# Substitutions in a minibinder against adenosylcobinamide kinase

The target is adenosylcobinamide kinase from Fibrobacterota.

Target sequence: MGNLTLVTGGVRSGKSSWTLKQAGLSSAAHKIFIATAEPFDDEMRVRISDHQTERGAEWETVEAPLELPGAVRALGKDSTAIIDCCTVWLGNIWHRTSGDEQKMMDAVDDLLTALREFKERSGGTLYMVTNEVGWGIVPPEPDTRRYRDVIGKLNQLVASEADEVYMCVAGIAVSIKKSQSGSI

Starting binder sequence: NELISRLETFGKIMKLFYDQDPEAYREFRRYYRKAKRYNKKGDEKNMKKAYRQAMYYVEEALN

The two are predicted to dock like this:
């Protein structure tokens, strides 16, 4: 069974750095970094290559700005992977769908299906990085409210599927959901 | 313009996190306005540079 771990937190909470460190401890044969930022030209691709060098030779970078469920399905049986991040991914979906709530939710449902398939087929671990949303002011724009509601729902649905959930505060990860699969 | 439209979407997302990092939002807005000005002038090279810088602040804040 694969392990699904959700890592959430505020802006600049250290969640991505903590996740990379934790996933780096894995002895998995394949380490995949799934980047959700959308490069539009060669200069952005050079920046992505620089980040890959900084992560080290053991990490392969896969770009999935829109096709995140497909990137999850392509993960091998014994892979350790990081998705960074769900917030940017859903922003790309929002832009592509012109803010159509049902189409955004359809994308979320497809992602959840891929995550369940990963857990059933994999022996590895998938880390998902996201942002806490909903502690701020309710936005006046209806389309921004729809995005806020959808990302909040995504975070809840992923947390429900996750074996572990961490919240990063000041660079320290706090477990808020623990695996229940331990021995007695 | 597709890139300007994408910055408008991410600007709304960045606004959701304004209270957590107002400086990132202000820097995003600065480069977003630059991108719009260069786009209006037809200066595609500098518009794309401003777009990359605006998106840098999106990624640094959210990732």
């Amino acid at each position: 069974m694969g392990n699904l771990t959700l890592v959430t937190g505020g802006v600049r909470s250290g969640k991505s750095s903590w996740t990379l460190k934790q996933a780096g401890l894995s002895s998995a044969a394949h380490k995949i970094f799934i980047a959700t930022a959308e490069p539009f030209d060669d200069e952005m691709r050079v920046r992505i290559s620089d980040h890959q060098t900084e992560r080290g030779a053991e990490w392969e970078t896969v770009e999935a700005p829109l096709e995140l469920p497909g990137a999850v399905r392509a993960l091998g049986k014994d892979s350790t992977a990081i998705i960074d991040c769900c917030t940017v991914w859903l922003g790309n979906i929002w832009h592509r769908t012109s803010g159509d709530e049902q189409k955004m939710m359809d994308a979320v449902d497809d992602l959840l299906t891929a995550l369940r398939e990963f857990k059933e087929r994999s022996g590895g671990t998938l880390y998902m990085v996201t942002n806490e949303v909903g502690w701020g002011i309710v936005p006046p724009e209806p389309d921004t409210r729809r995005y806020r509601d959808v990302i909040g729902k995504l975070n809840q649905l992923v947390a429900s599927e996750a074996d572990e959930v961490y919240m990063c505060v000041a660079g320290i990860a706090v477990s808020i959901k623990k695996s229940q699969s331990g021995s007695i | 313009n597709e890139l300007i439209s994408r910055l408008e979407t991410f600007g709304k997302i960045m606004k959701l996190f304004y209270d957590q990092d107002p400086e990132a939002y202000r820097e995003f807005r600065r480069y977003y306005r630059k991108a719009k000005r260069y786009n209006k002038k037809g200066d595609e090279k500098n518009m794309k540079k401003a777009y990359r810088q605006a998106m840098y602040y999106v990624e640094e804040a959210l990732n």

Every structure and binding outcome described here comes from computational prediction rather than measurement.

(1) The first step introduces F10P, I13V and K15P into helix 1 of the binder, and predicted binding is greatly reduced. P10 loses the phenyl ring's contacts with target V88, G91 and N92. V13 keeps target Y147 but no longer reaches W94, and P15 gives up the salt bridge to target E141. Two prolines probably also distort the helix, although the three effects cannot be separated. The starting design remains the baseline.

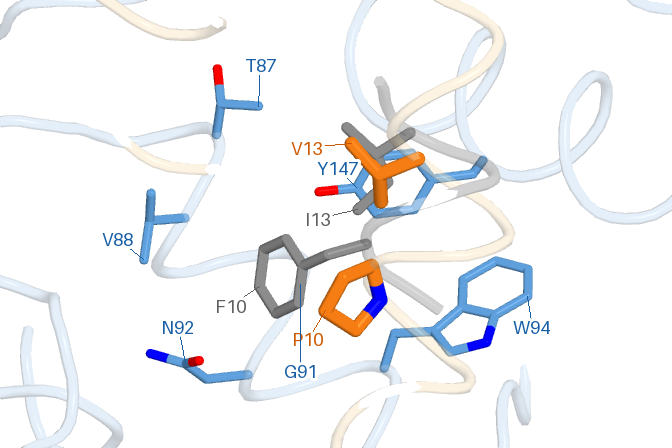
I13V and F10P near target V88, G91, N92, W94 and Y147, with old side chains in gray, new ones in orange and target residues in blue. In every panel, a dashed line is a polar contact in that particular model; the text counts only contacts that most of the models share.

(2) R6Y and F17V, both in helix 1, leave predicted binding essentially unchanged. Y6 trades a salt bridge with target E38 for a hydrogen bond to target N92, staying against H95. The smaller V17 retains target V11 and V133 but loses T87 and N131. Gains and losses may offset each other, and neither substitution is kept.

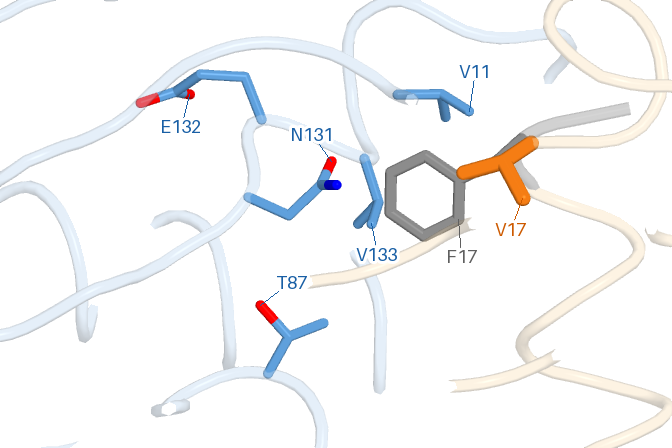
F17V beside target V11, T87, N131 and V133.

(3) Together, T9V in helix 1 and N63I at the C terminus are predicted to stabilize the complex. V9 still lies against target W94 and H95, and although the threonine's hydrogen bond to H95 disappears, binder S5 now supplies one. Where N63 touched target D84, I63 rests on target V88 and makes a backbone hydrogen bond to S16. Nonpolar side chains plausibly suit these aromatic and aliphatic neighbors, but neither substitution is tested alone. This design becomes the baseline.

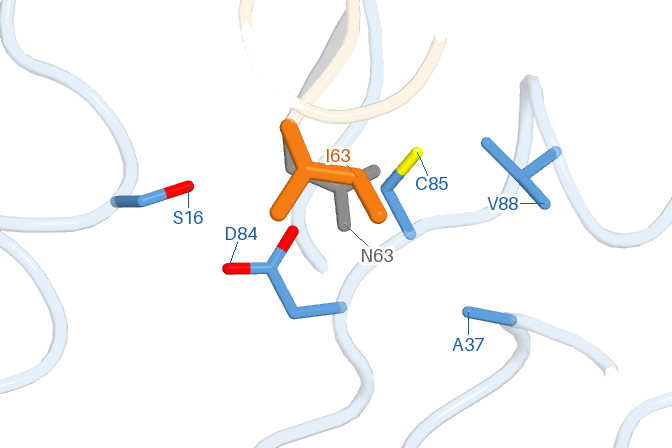
N63I with target S16, D84 and V88.

(4) With R30Y in helix 2 and Q53E and E59M in helix 3, predicted binding is improved. Position 30 has no lasting target contact before or after. E53 forms a salt bridge with target R47, where glutamine had no steady partner. E59 only grazed target A37 and M44, whereas M59 settles against target I48 and H51, with a backbone hydrogen bond to the latter. Binder M55, Y56 and E60 also engage target M44, H51 and R12, respectively, suggesting that helix 3 sits better as a whole. All three substitutions enter the baseline.

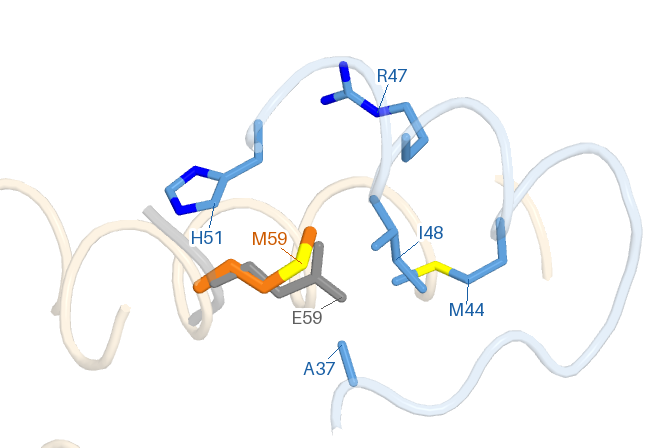
E59M among target A37, M44, R47, I48 and H51.

(5) E2D and K15L in helix 1 have no clear effect on predicted binding. D2 hydrogen-bonds to target H95, which E2 simply leaned against, while L15 abandons the salt bridge to target E141. That charge pair may be dispensable, or the new hydrogen bonding may compensate. The baseline is retained.

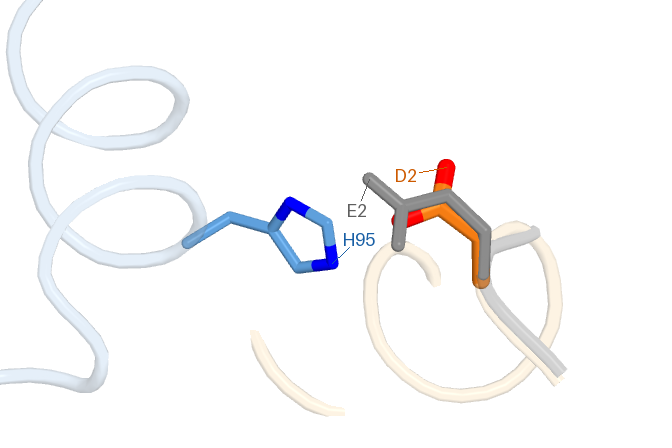
E2D next to target H95.

(6) This step pairs K12E in helix 1 with M55Y in helix 3, and predicted binding is about the same. E12 loses the salt bridge to target D143 and approaches the like-charged E141, but keeps target W94 and gains a hydrogen bond to T144. Y55 stays on target M44, adding contact with A37 and a hydrogen bond to the E38 backbone. These additions may balance the poorer charge match. Neither substitution is carried forward.

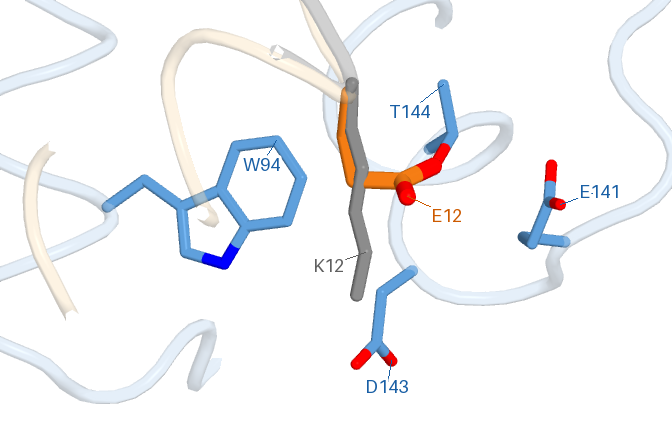
K12E with target W94, E141, D143 and T144.

(7) L3W in helix 1 and A61Y in helix 3 are predicted to destabilize the complex severely. W3 meets target F40 as leucine did, and Y61 presses on target V11, which alanine scarcely reached. Elsewhere, binder R6, D21 and K48 lose their packing against target E38, V11 and F40, respectively. The contacts of the substituted residues do not explain so large a drop, though the added bulk may shift the binder. The baseline stands.

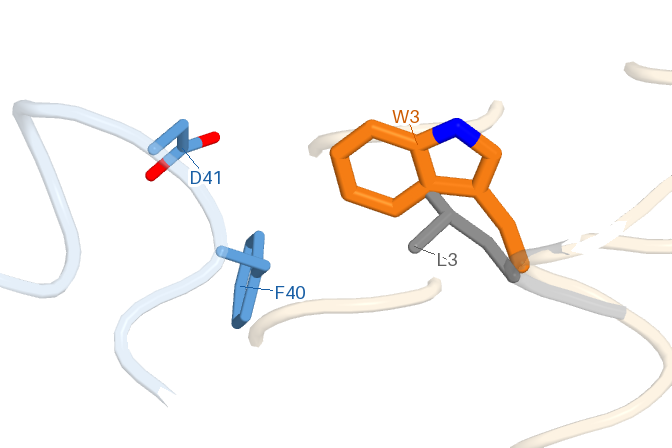
L3W beside target F40 and D41.

(8) Combining K15L in helix 1 with R26Y and F28Y in helix 2 leaves predicted binding effectively unchanged. Neither helix 2 position engages the target in either form. L15 again forfeits the salt bridge to target E141, this time with no new contact to compensate, so the pair probably contributes little, as is common for exposed charges. The substitutions are not adopted.

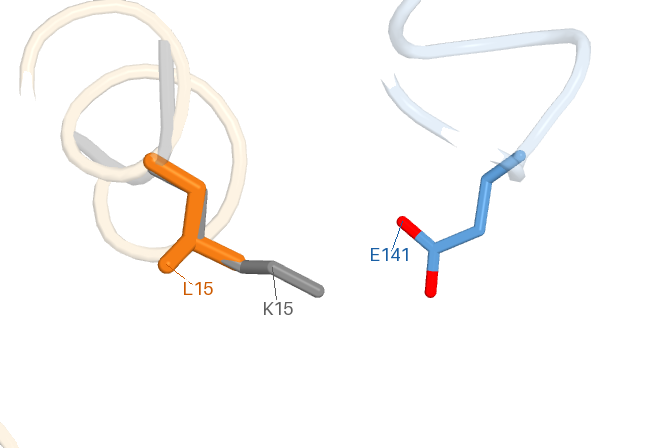
K15L on the binder, with target E141.

(9) After F10Y in helix 1, E53Y in helix 3 and I63Q at the C terminus, predicted binding is reduced. Y10 hydrogen-bonds to target N92 but leaves V88 and G91. Y53 replaces the salt bridge to target R47 with a hydrogen bond and packing. Q63 loses target H51 and V88 along with the backbone hydrogen bond to S16. Making two partners of target V88 more polar is a plausible cause, though the lost charge pair may also matter. The baseline is kept.

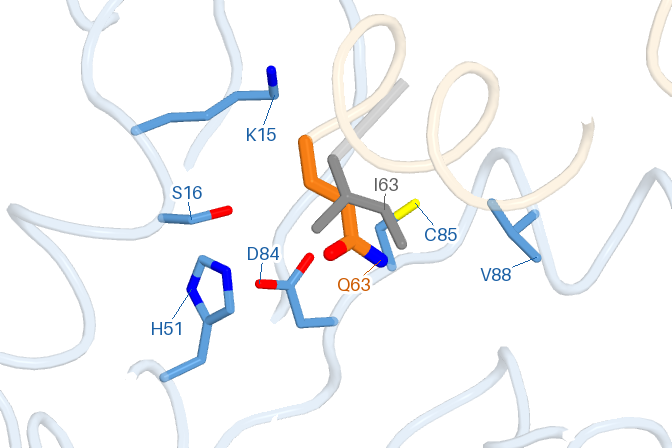
I63Q near target K15, S16, H51, D84 and V88.

(10) L3I and F10L in helix 1, made with L62M in helix 3, sharply reduce predicted binding. I3 preserves contact with target F40, but L10 no longer holds target V88 and G91. M62 keeps target V88 while losing T87 and the backbone hydrogen bond to N131. All three replacements are hydrophobic, which suggests that shape matters around target V88 as well as nonpolar character. The variant is set aside.

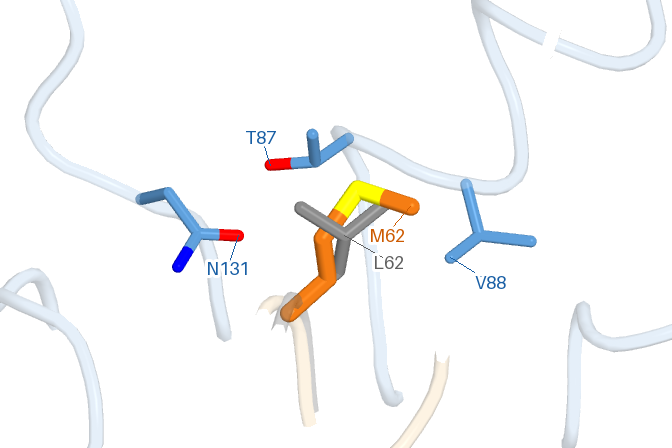
L62M with target T87, V88 and N131.

(11) L16I in helix 1, R52K in helix 3 and the terminal reversion I63N are predicted to destabilize the complex. I16 keeps target T144, Y147 and R148, exchanging contact with P139 for a backbone hydrogen bond with I137. K52 retains target D41 and M44 but loses F40 and the salt bridge to E43, and binder L3, K48 and Y51 also come away from target F40. N63 only brushes target K15 and S16, giving up the isoleucine's packing. Any of these losses could contribute, and the baseline stays.

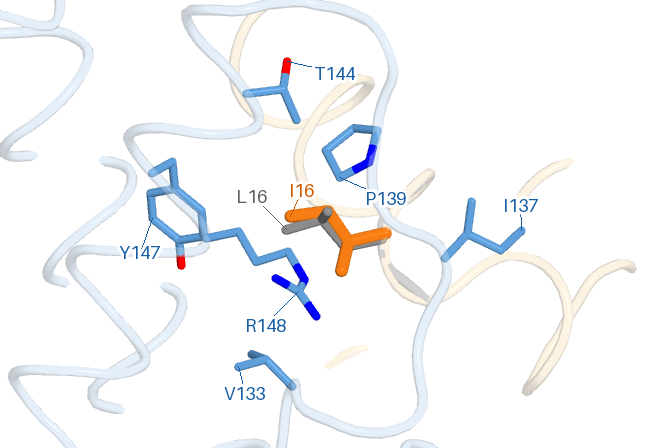
L16I among target I137, P139, T144, Y147 and R148.

(12) When L16I is instead joined by P22L in helix 2 and E53K in helix 3, predicted binding is reduced. The β-branched I16 again loses target P139, and position 22 remains without a steady partner. K53 cannot form the salt bridge to target R47, which has the same charge. The two lost contacts are likely causes, but their shares are unresolved. Nothing is carried forward.

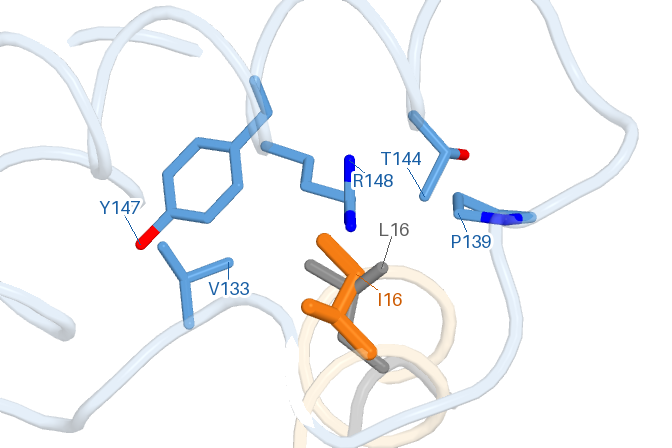
L16I with target V133, P139, T144, Y147 and R148.

(13) S5A and K12E in helix 1, together with R52K in helix 3, lower predicted binding. A5 lacks the hydroxyl that bonded to target H95, and E12 loses its salt bridge to target D143. As in step 11, K52 gives up target E43 and F40, and binder L3, K48 and Y51 lose that same ring. The repetition suggests that arginine's broad guanidinium group helps organize this patch, although R52K is not tested alone. The baseline holds.

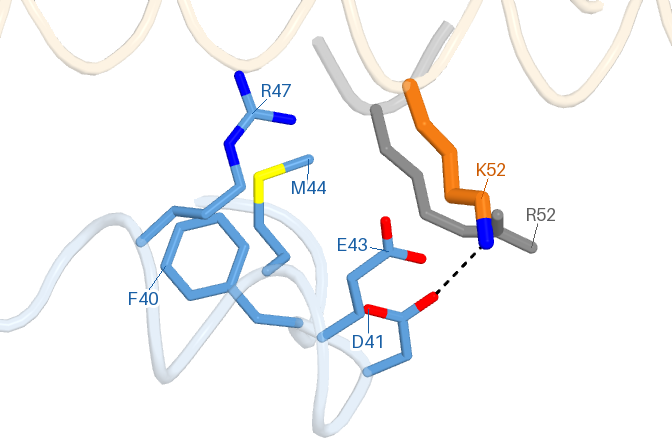
R52K beside target F40, D41, E43 and M44.

(14) With Y57R and M59L in helix 3, predicted binding is roughly unchanged. R57 brings a positive charge near target R47, where tyrosine had no lasting contact. L59 keeps target I48 and exchanges H51 for A37, so this position appears to accept another aliphatic side chain. The baseline is not replaced.

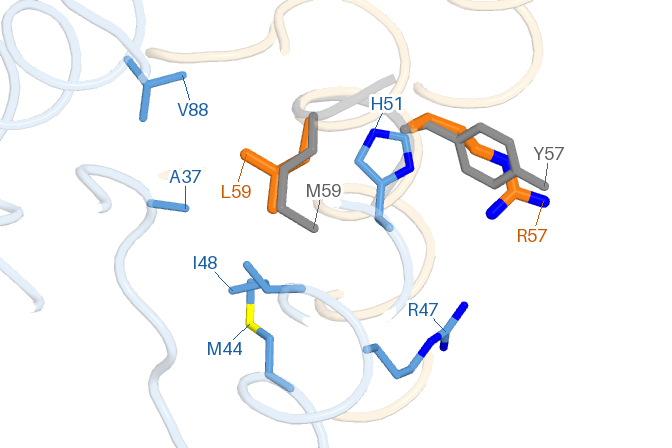
M59L and Y57R near target A37, R47, I48 and H51.

(15) E2Q in helix 1 and E60K in helix 3 make little difference to the predicted stability of the complex. Q2 turns a packing contact with target H95 into a hydrogen bond. K60 loses target H51 and faces target R12 with a like charge instead of a salt bridge. Either E60 adds little or the new hydrogen bond offsets its loss. Neither substitution is retained.

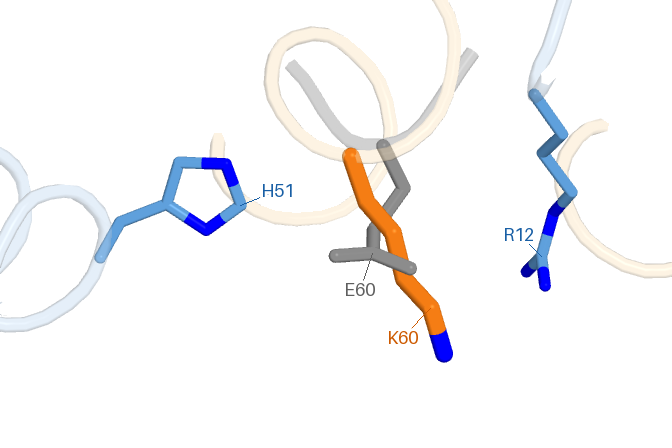
E60K with target R12 and H51.

(16) Q20K in helix 1 and R52E in helix 3 are predicted to destabilize the complex. K20 still touches target V11 but no longer hydrogen-bonds to its backbone. E52 stays on target F40 and bonds to the D41 backbone, yet loses the salt bridges to target D41 and E43 and sets a negative charge beside D41. Repulsion in this acidic patch is a reasonable explanation, with a possible contribution from Q20K. The baseline remains.

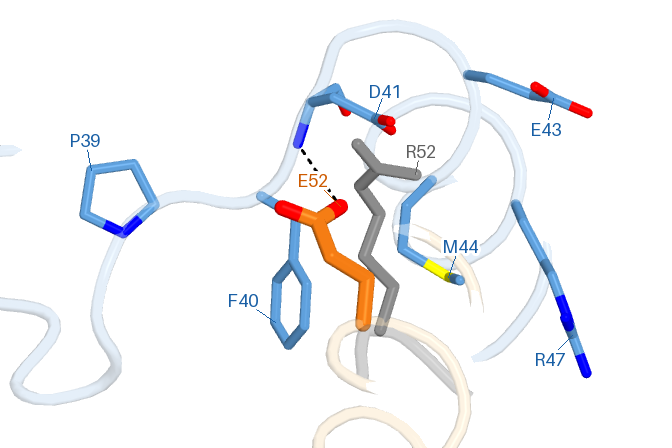
R52E among target F40, D41, E43 and M44.

(17) R6T, I13T and F17Y, all in helix 1, greatly reduce predicted binding. The variant cannot be placed reliably on the target, so its contacts are unknown. In the baseline, R6 lies against target E38 and H95, I13 against target W94 and Y147, and F17 against target V11, N131 and V133. Hydroxyl groups at positions 13 and 17 may be poorly accommodated on these largely nonpolar surfaces. The substitutions are dropped.

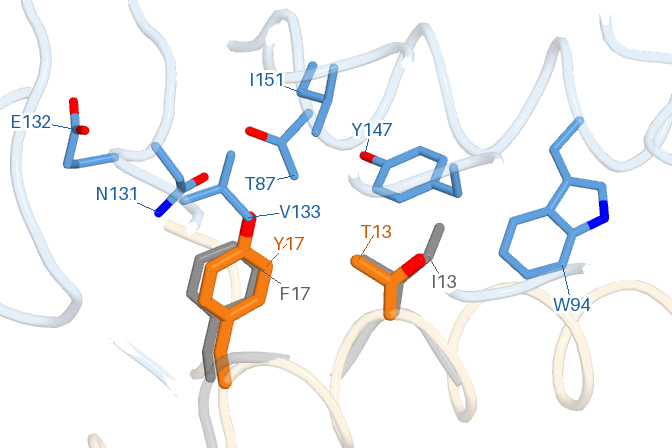
F17Y and I13T, with the variant laid onto the baseline's pose, near target W94, N131, V133 and Y147.

The best design overall is that of step 4, which carries T9V, R30Y, Q53E, E59M and N63I. Its predicted binding is improved over the start, and its interface is modelled with confidence.

Final binder sequence: NELISRLEVFGKIMKLFYDQDPEAYREFRYYYRKAKRYNKKGDEKNMKKAYREAMYYVMEALI

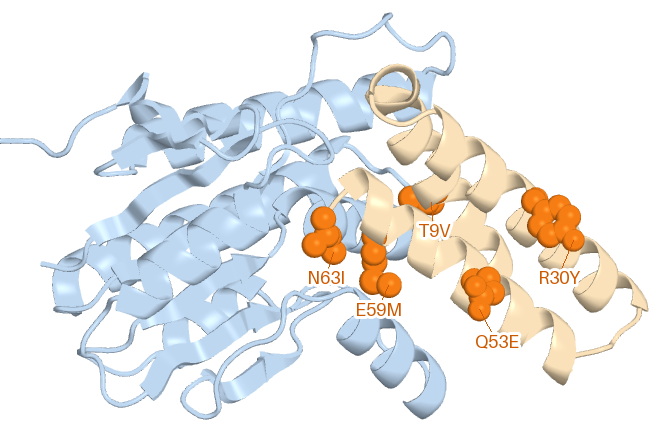
The final complex, with the target in pale blue, the binder in pale orange and side chains that differ from the start as orange spheres.

The predictions favor a binder that engages this target through helices 1 and 3, although every preference is inferred from grouped substitutions. On helix 1, they favor nonpolar side chains: V9 and I13 at target W94, F10 at target V88 and G91, and L16 between target P139 and Y147. Position 17 covers target V11 and V133 with phenylalanine, and valine is tolerated alongside R6Y. On helix 3 and the terminus, they favor arginine at 52 for target F40, D41 and E43, an acidic residue at 53 for target R47, methionine or leucine at 59 for target I48, and L62 and I63 around target V88.

The salt bridges of binder K12, K15 and E60 appear more negotiable, and helix 2 makes no steady target contact. The predictions argue against prolines within helix 1, combined bulk at positions 3 and 61, replacement of F10 or R52, and polar groups at positions 13, 17 and 63. Even conservative exchanges at binder L16 and L62 occur only in designs with reduced predicted binding.